The target is a cytoplasmic protein, or possibly one domain of it, from an unclassified member of the Deltaproteobacteria.

Target sequence: MMDEQPDNLEFKIDRSNLYSEESFSDLKTGTIKRLTPVKADGSMDKSRKTIFVGHTSILTPNGPLPIQNNIPAKDLQQAIKKFPEVMQLAMDQLIEEVKRYQEQEQGRIQKADSGLIIPGR

Its site comprises a helix face, several strands and the adjoining loops. The starting binder is a 65-residue miniprotein that meets this surface with two helices.

Starting binder: SEEELAALLRTYLEVLAAKLRALEEAEARGEGSEEEARERRFRAYQVRELMRSVEAYLRRYEASQ

Predicted structure:
């Protein structure tokens, strides 16, 4: 038994958060997954919103780098139309988030290095 | 370049880990309506999937060095 003996087994499916998942692929550019909310008996749960997620890969010298992003859409046709814009934004947002994180870390490091923090007093 | 991309992705893993910690903390505090909690849980699921994908890419890159 090499399992870390978790206090709670993580195999229980959440019956209140169930989705039917469909994949739509052109076998070339990418895949759109449609997550339709369902009740535990498999019927549609109209109280929750359908979710669309785009998947593609960027070819790099080290192989494919998979990327994904939510596609704000009401149906598959709209998701297909928005796919190129949304996937391009995924890379741009990644770069922006990294830059912002690095700026925040530099600010925290410089504040700590200055010795201006007075503990407890 | 491949080295620049790898460095970017290593930092991005730190960004994603910080996002996941924030989402887990909000979950523990029970923040938001039922709808907001569902959206938060889906977002946490997506962050975990993305971290796994980036980690796999970086393992391949490092093995090729």

The binder's first helix lies against the target helix bearing Leu94, Glu97, Val98 and Tyr101. Its second runs across the strands to the target's Thr60–Pro66 segment. All structures and effects on binding described here are computed, not measured. Each variant carries swaps in the binder and is compared with the reference, the best design up to that point.

The first variant combines Leu8→Arg, Leu9→Phe, Tyr12→Val and Arg60→Lys, and by the model it is much less likely to bind. No reliable pose emerges. In the reference, Leu8 and Tyr12 cover the target's Leu94 and Val98, so placing a charge on this hydrophobic patch while shrinking its cover is plausibly costly, though four simultaneous swaps leave the cause open.

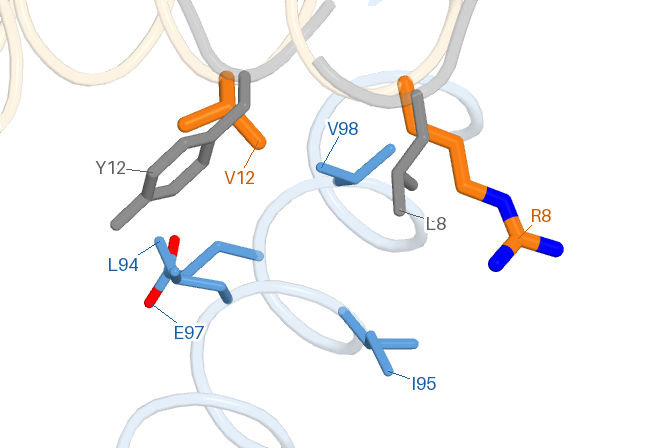
Tyr12→Val and Leu8→Arg beside the target's Leu94 and Val98, with old side chains in gray, new ones in orange and target residues in blue. Dashes in these pictures mark polar contacts in a single prediction; only those that persist from model to model count as bonds in the text.

With Tyr12→Leu, Glu14→Ala, Val15→Ile and Gln46→Glu, predicted binding becomes far less likely. The complex cannot be placed with confidence. The swaps remove the ring at position 12 and alter the binder's hydrogen-bond partners for the target's Tyr101 and Asn70.

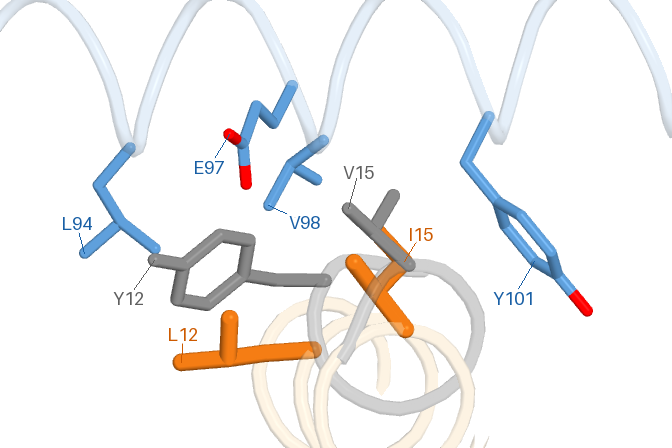
Val15→Ile and Tyr12→Leu near the target's Leu94, Glu97, Val98 and Tyr101.

Tyr12→Phe alone makes the design much less likely to bind in the model. Phenylalanine still rests on the target's Leu94 and Val98, and the binder's Ser53 even gains contact with target Pro66. The missing hydroxyl appears to matter, but the contacts do not show why.

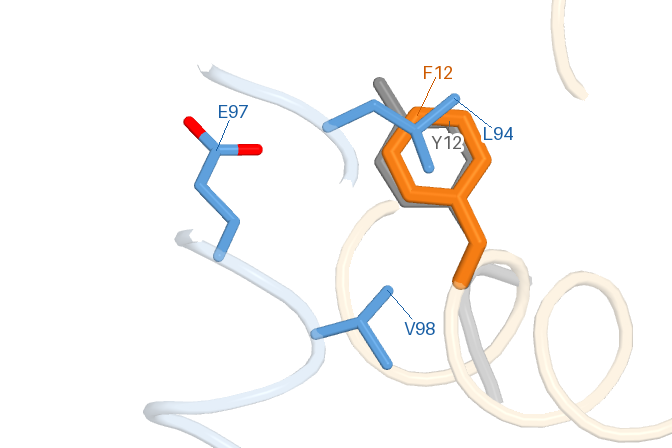
Tyr12→Phe beside the target's Leu94, Glu97 and Val98.

A variant carrying Glu2→Arg, Tyr12→Arg, Glu35→Lys and Tyr57→His is judged far less likely to bind. Its pose is uncertain. Arginine brings charge to the hydrophobic helix patch, while histidine offers a smaller ring where Tyr57 spanned the target's Thr60, Asn62, Pro64 and Leu65. Either could contribute.

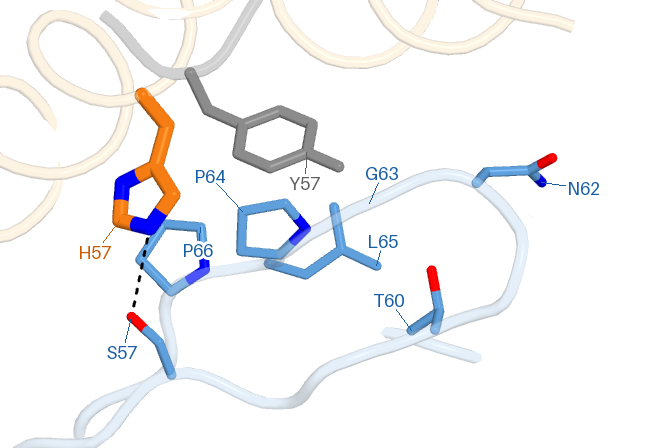
Tyr57→His against the target's Thr60–Pro66 segment.

For Glu2→Gln, Leu9→Phe, Thr11→Ile and Tyr57→His, the modelled likelihood of binding drops steeply. There is no dependable pose, although Tyr12 is intact. The original residues at 2, 9 and 57 all touch the target's Pro61–Leu65 stretch, which may not tolerate so much remodelling around it.

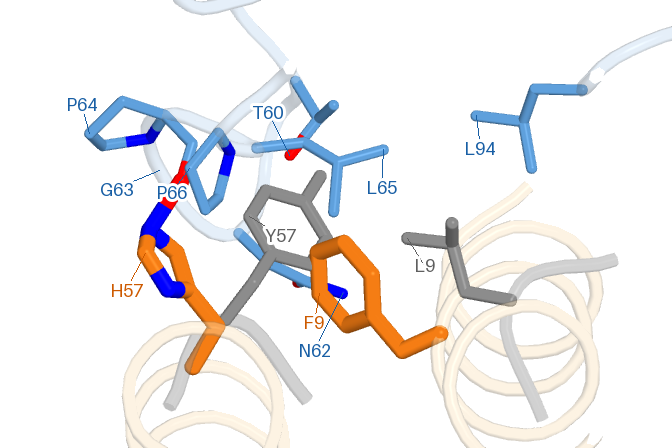
Tyr57→His and Leu9→Phe near the target's Thr60, Pro64 and Leu65.

Thr11→Gln, Tyr12→Gln, Glu14→Pro and Phe42→Arg together give a design much less likely to bind, by the model. It finds no convincing placement. Glutamine is a polar substitute for the ring on the target's Leu94 and Val98, and proline, lacking a backbone NH, may disrupt the binder's first helix.

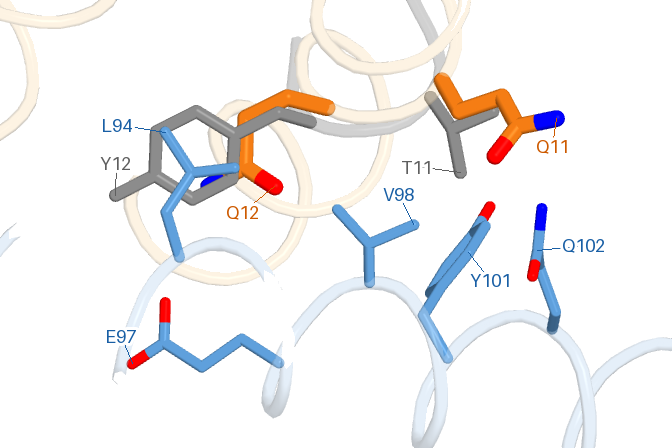
Thr11→Gln and Tyr12→Gln, overlaid on the earlier design's pose, near the target's Leu94, Val98, Tyr101 and Gln102.

The single swap Leu5→Ile is predicted to make binding less likely. Leucine grazes the target's Thr60 and Leu65, whereas isoleucine grazes only Thr60. Branching closer to the backbone may shorten its reach and suit the helix less well.

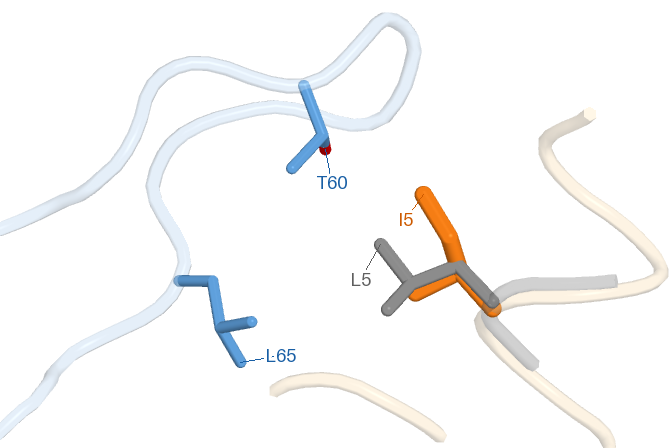
Leu5→Ile beside the target's Thr60 and Leu65.

Leu50→Lys yields a design that the model finds more likely to bind. The leucine has no stable partner on the target, but lysine lies against target Gln68, and a long chain with a charged tip probably suits this polar neighbour. Elsewhere, the binder's Glu2 gains a hydrogen bond to the backbone of target Asn62, while its Leu8 and Ser53 reach target Ile95 and Pro66, respectively. This variant becomes the reference.

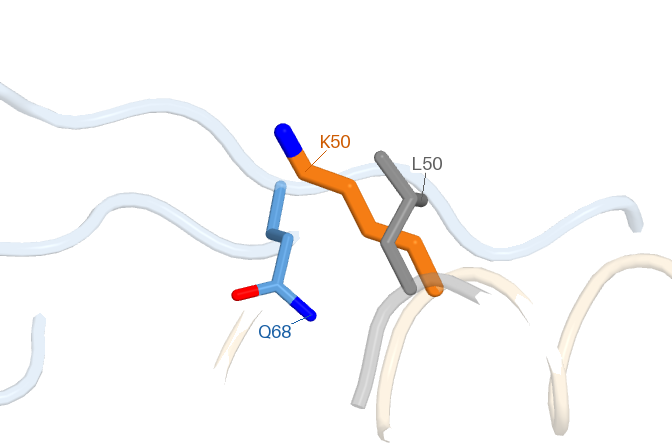
Leu50→Lys beside the target's Gln68.

Tyr57→Phe leaves the predicted likelihood of binding essentially unchanged. The hydrogen bond to target Thr60 and the packing against Asn62 go, but the ring still covers the target's Thr60, Pro64 and Leu65, and the backbone hydrogen bond to Asn62 survives. Unlike the hydroxyl at position 12, this one seems dispensable. The reference keeps its tyrosine.

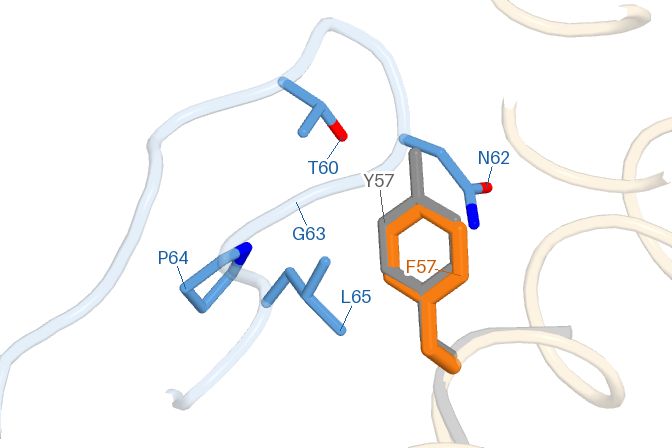
Tyr57→Phe against the target's Thr60, Asn62, Pro64 and Leu65.

The combination Val15→Leu, Arg38→Asp, Ser53→Leu and Tyr61→Ser is far less likely to bind, according to the model. Aspartate removes a like-charge pairing with target Arg48, and serine adds a hydrogen bond to target Asn62. However, position 15 loses target Val98, position 38 loses target Asn17, and the binder's Leu5 and Leu8 slip off target Leu65 and Ile95. The lost packing may outweigh the polar gains.

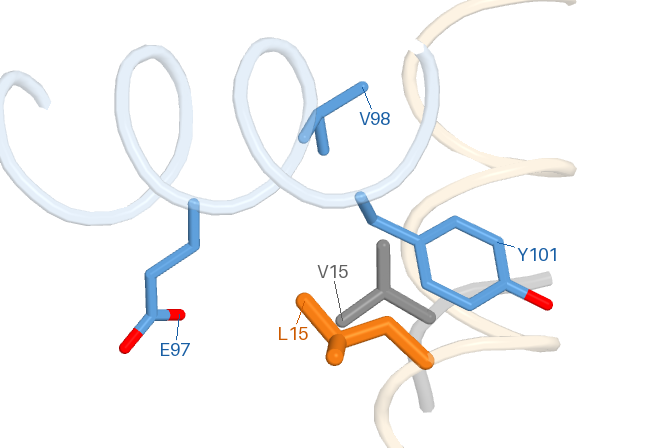
Val15→Leu near the target's Glu97, Val98 and Tyr101.

On its own, Tyr12→Leu sharply lowers the computed likelihood of binding. No trustworthy pose remains. Leucine is chemically compatible with the target's Leu94 and Val98, so this result, together with that for phenylalanine, suggests that hydrophobicity alone cannot replace tyrosine here.

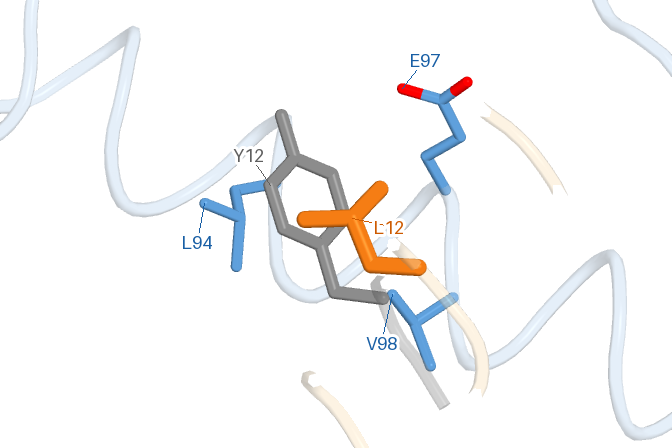
Tyr12→Leu beside the target's Leu94, Glu97 and Val98.

With Leu5→Phe, Gln46→Ala, Glu49→Ile and Lys50→Glu, the design is less likely to bind in the model. Phenylalanine keeps contact with target Leu65 and isoleucine settles against target Gln68, but position 50 lets go of Gln68 and alanine cannot hydrogen-bond to target Asn70. A salt bridge from the binder's Arg41 to target Asp14 also disappears. Erosion of these polar contacts is a plausible cause.

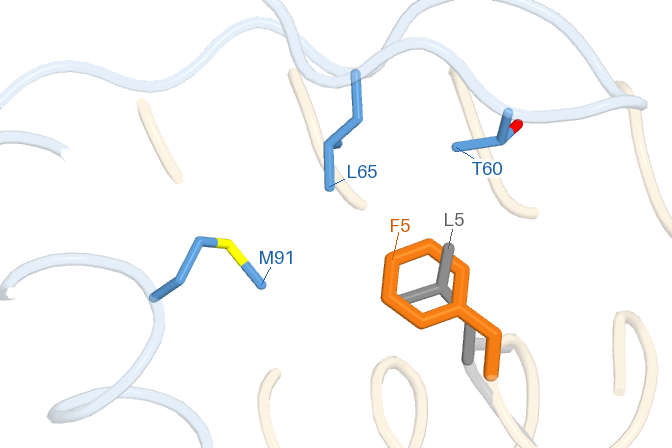
Leu5→Phe near the target's Thr60, Leu65 and Met91.

The model rates Glu2→Arg, Leu5→Ala, Arg38→Tyr and Tyr61→Leu together as much less likely to bind. The pose is unresolved. Positions 2, 5 and 61 previously held the target's Pro61, Asn62 and Leu65 between them, so the swaps may loosen the grip on that loop while also disturbing the contact with target Asn17 and Arg48.

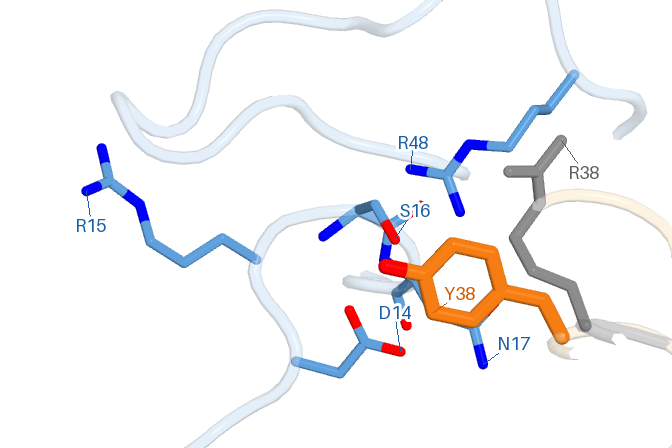
Arg38→Tyr, overlaid on the earlier design's pose, near the target's Asp14, Asn17 and Arg48.

Leu5→Phe, Leu8→Tyr, Phe42→Trp and Tyr57→Arg make binding far less likely by prediction. No credible complex forms. Larger rings may crowd places that the original residues already fill, and arginine exchanges the aromatic cover over the target's Pro64 and Leu65 for a flexible, charged chain.

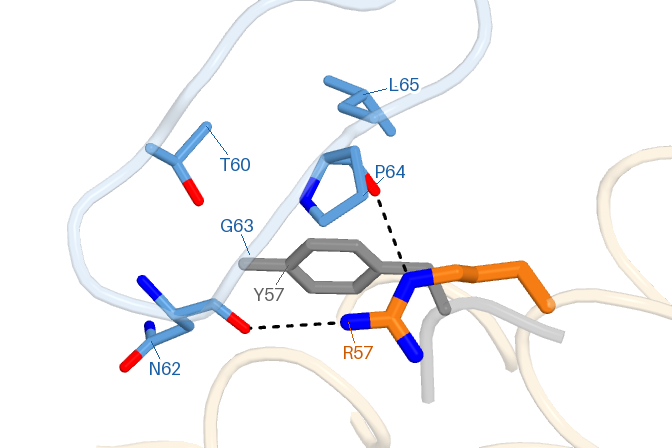
Tyr57→Arg against the target's Thr60, Asn62, Pro64 and Leu65.

After Leu8→Met, Glu14→Met, Tyr57→Lys and Arg60→Tyr, the modelled chance of binding is much lower. Lys57 touches only target Pro64, and Tyr60 loses the hydrogen bonds that arginine donated to the backbone of the target's Asn62 and Pro64. The binder shifts, and its Gln46 parts from target Asn70. The methionines retain packing, which points toward the loop swaps without isolating them.

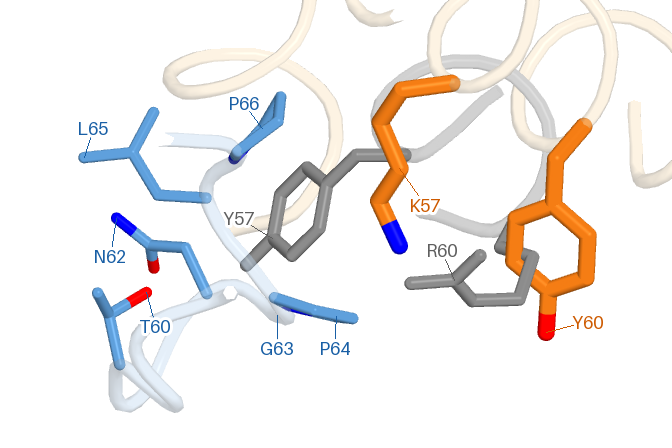
Tyr57→Lys and Arg60→Tyr along the target's Thr60–Pro66 segment.

With Phe42→Arg, the design is about as likely to bind as the reference, by the model. Phenylalanine contacts the target's Leu35 and Ile51, while arginine keeps only Ile51, presumably through its aliphatic stem. This part of the interface appears not to require a ring. The swap is not carried forward.

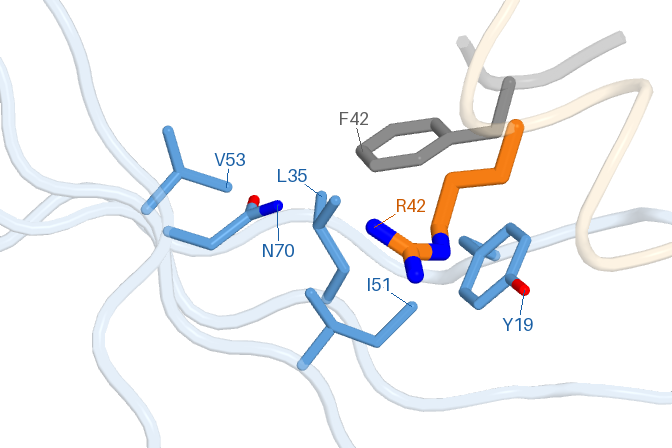
Phe42→Arg near the target's Leu35, Ile51 and Val53.

Thr11→Gln, Glu14→Val, Tyr57→Thr and Ser64→Leu produce a variant predicted to be much less likely to bind. Glutamine adds a hydrogen bond to target Gln102, but threonine touches only target Pro66, abandoning the loop contacts of Tyr57. The binder's Leu8 also comes away from target Leu94 and Ile95. One new hydrogen bond apparently cannot offset lost packing in both regions.

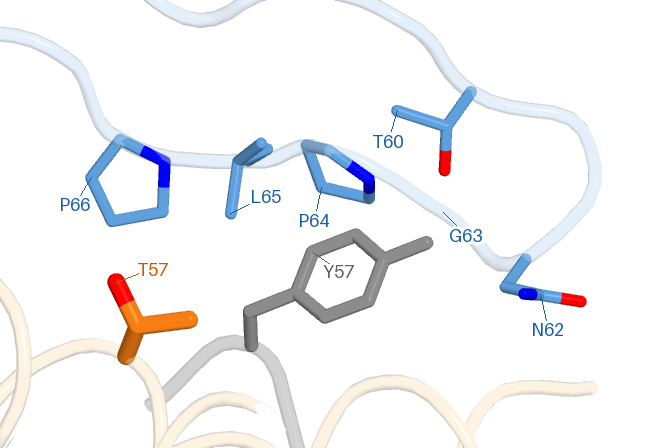
Tyr57→Thr beside the target's Thr60–Pro66 segment.

For Tyr12→Arg, Phe42→Leu, Ser53→Arg and Ser64→Val, the model indicates a far lower likelihood of binding. It gives no firm pose. Losing Tyr12 could suffice, given the single swaps there, although a bulky arginine next to target Pro66 may add to the cost.

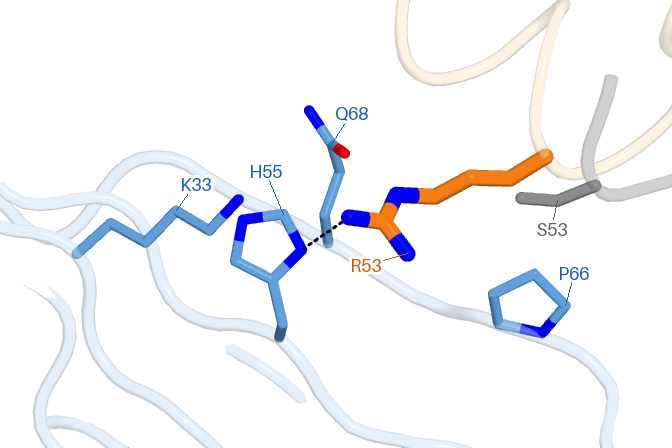
Ser53→Arg near the target's Lys33, His55, Pro66 and Gln68.

The variant with Glu14→Leu, Glu39→Ala, Tyr45→Phe and Ser53→Asp is more likely to bind, by the model. Leucine gives up the hydrogen bond to target Tyr101 but keeps packing against it, offering a nonpolar surface suited to the ring. Aspartate rests on target Pro66 as serine did, and positions 39 and 45 make no lasting target contact before or after. The contacts do not single out the cause of the gain. All four swaps enter the reference.

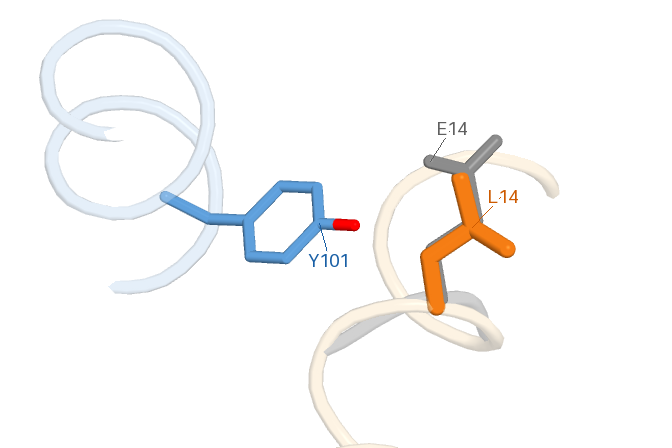
Glu14→Leu beside the target's Tyr101.

This design is the best overall and is predicted to be far more likely to bind than the start, with a confidently modelled interface. It carries Glu14→Leu, Glu39→Ala, Tyr45→Phe, Leu50→Lys and Ser53→Asp.

Final binder: SEEELAALLRTYLLVLAAKLRALEEAEARGEGSEEEARARRFRAFQVREKMRDVEAYLRRYEASQ

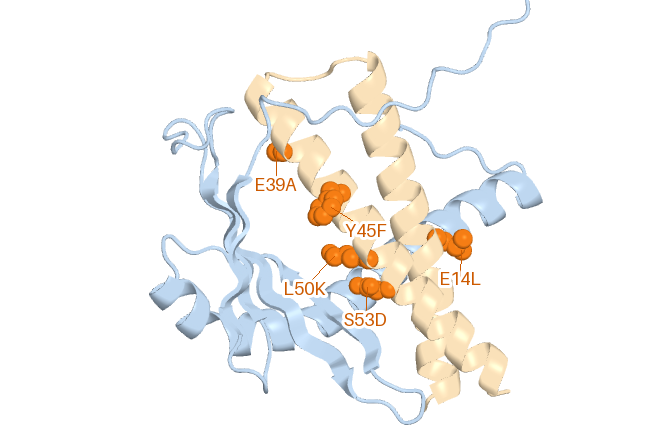
The whole final complex, with the target in pale blue, the binder in pale orange and side chains that differ from the start as orange spheres.

The predictions favor a binder that holds both the target's helix and its Thr60–Pro66 segment. On the helix, the clearest preference is for tyrosine at binder position 12, over target Leu94 and Val98, where even phenylalanine falls well short. The best design surrounds it with aliphatic Leu8, Leu14 and Val15, and its Lys19 forms a salt bridge with target Glu97. At the loop, the model favors an aromatic ring at binder position 57, either tyrosine or phenylalanine, and leucine over isoleucine at position 5. The binder's Arg60, never swapped alone, supplies hydrogen bonds to the loop's backbone.

Along the strands, lysine is preferred to leucine at binder position 50, beside target Gln68. The best design also retains Gln46 opposite target Asn70, while binder position 42 accepts phenylalanine or arginine. The predictions argue against replacing Tyr12 and, on the evidence of combined swaps only, against small or charged residues at position 57, charge on the hydrophobic helix patch, and new polar contacts obtained at the expense of packing.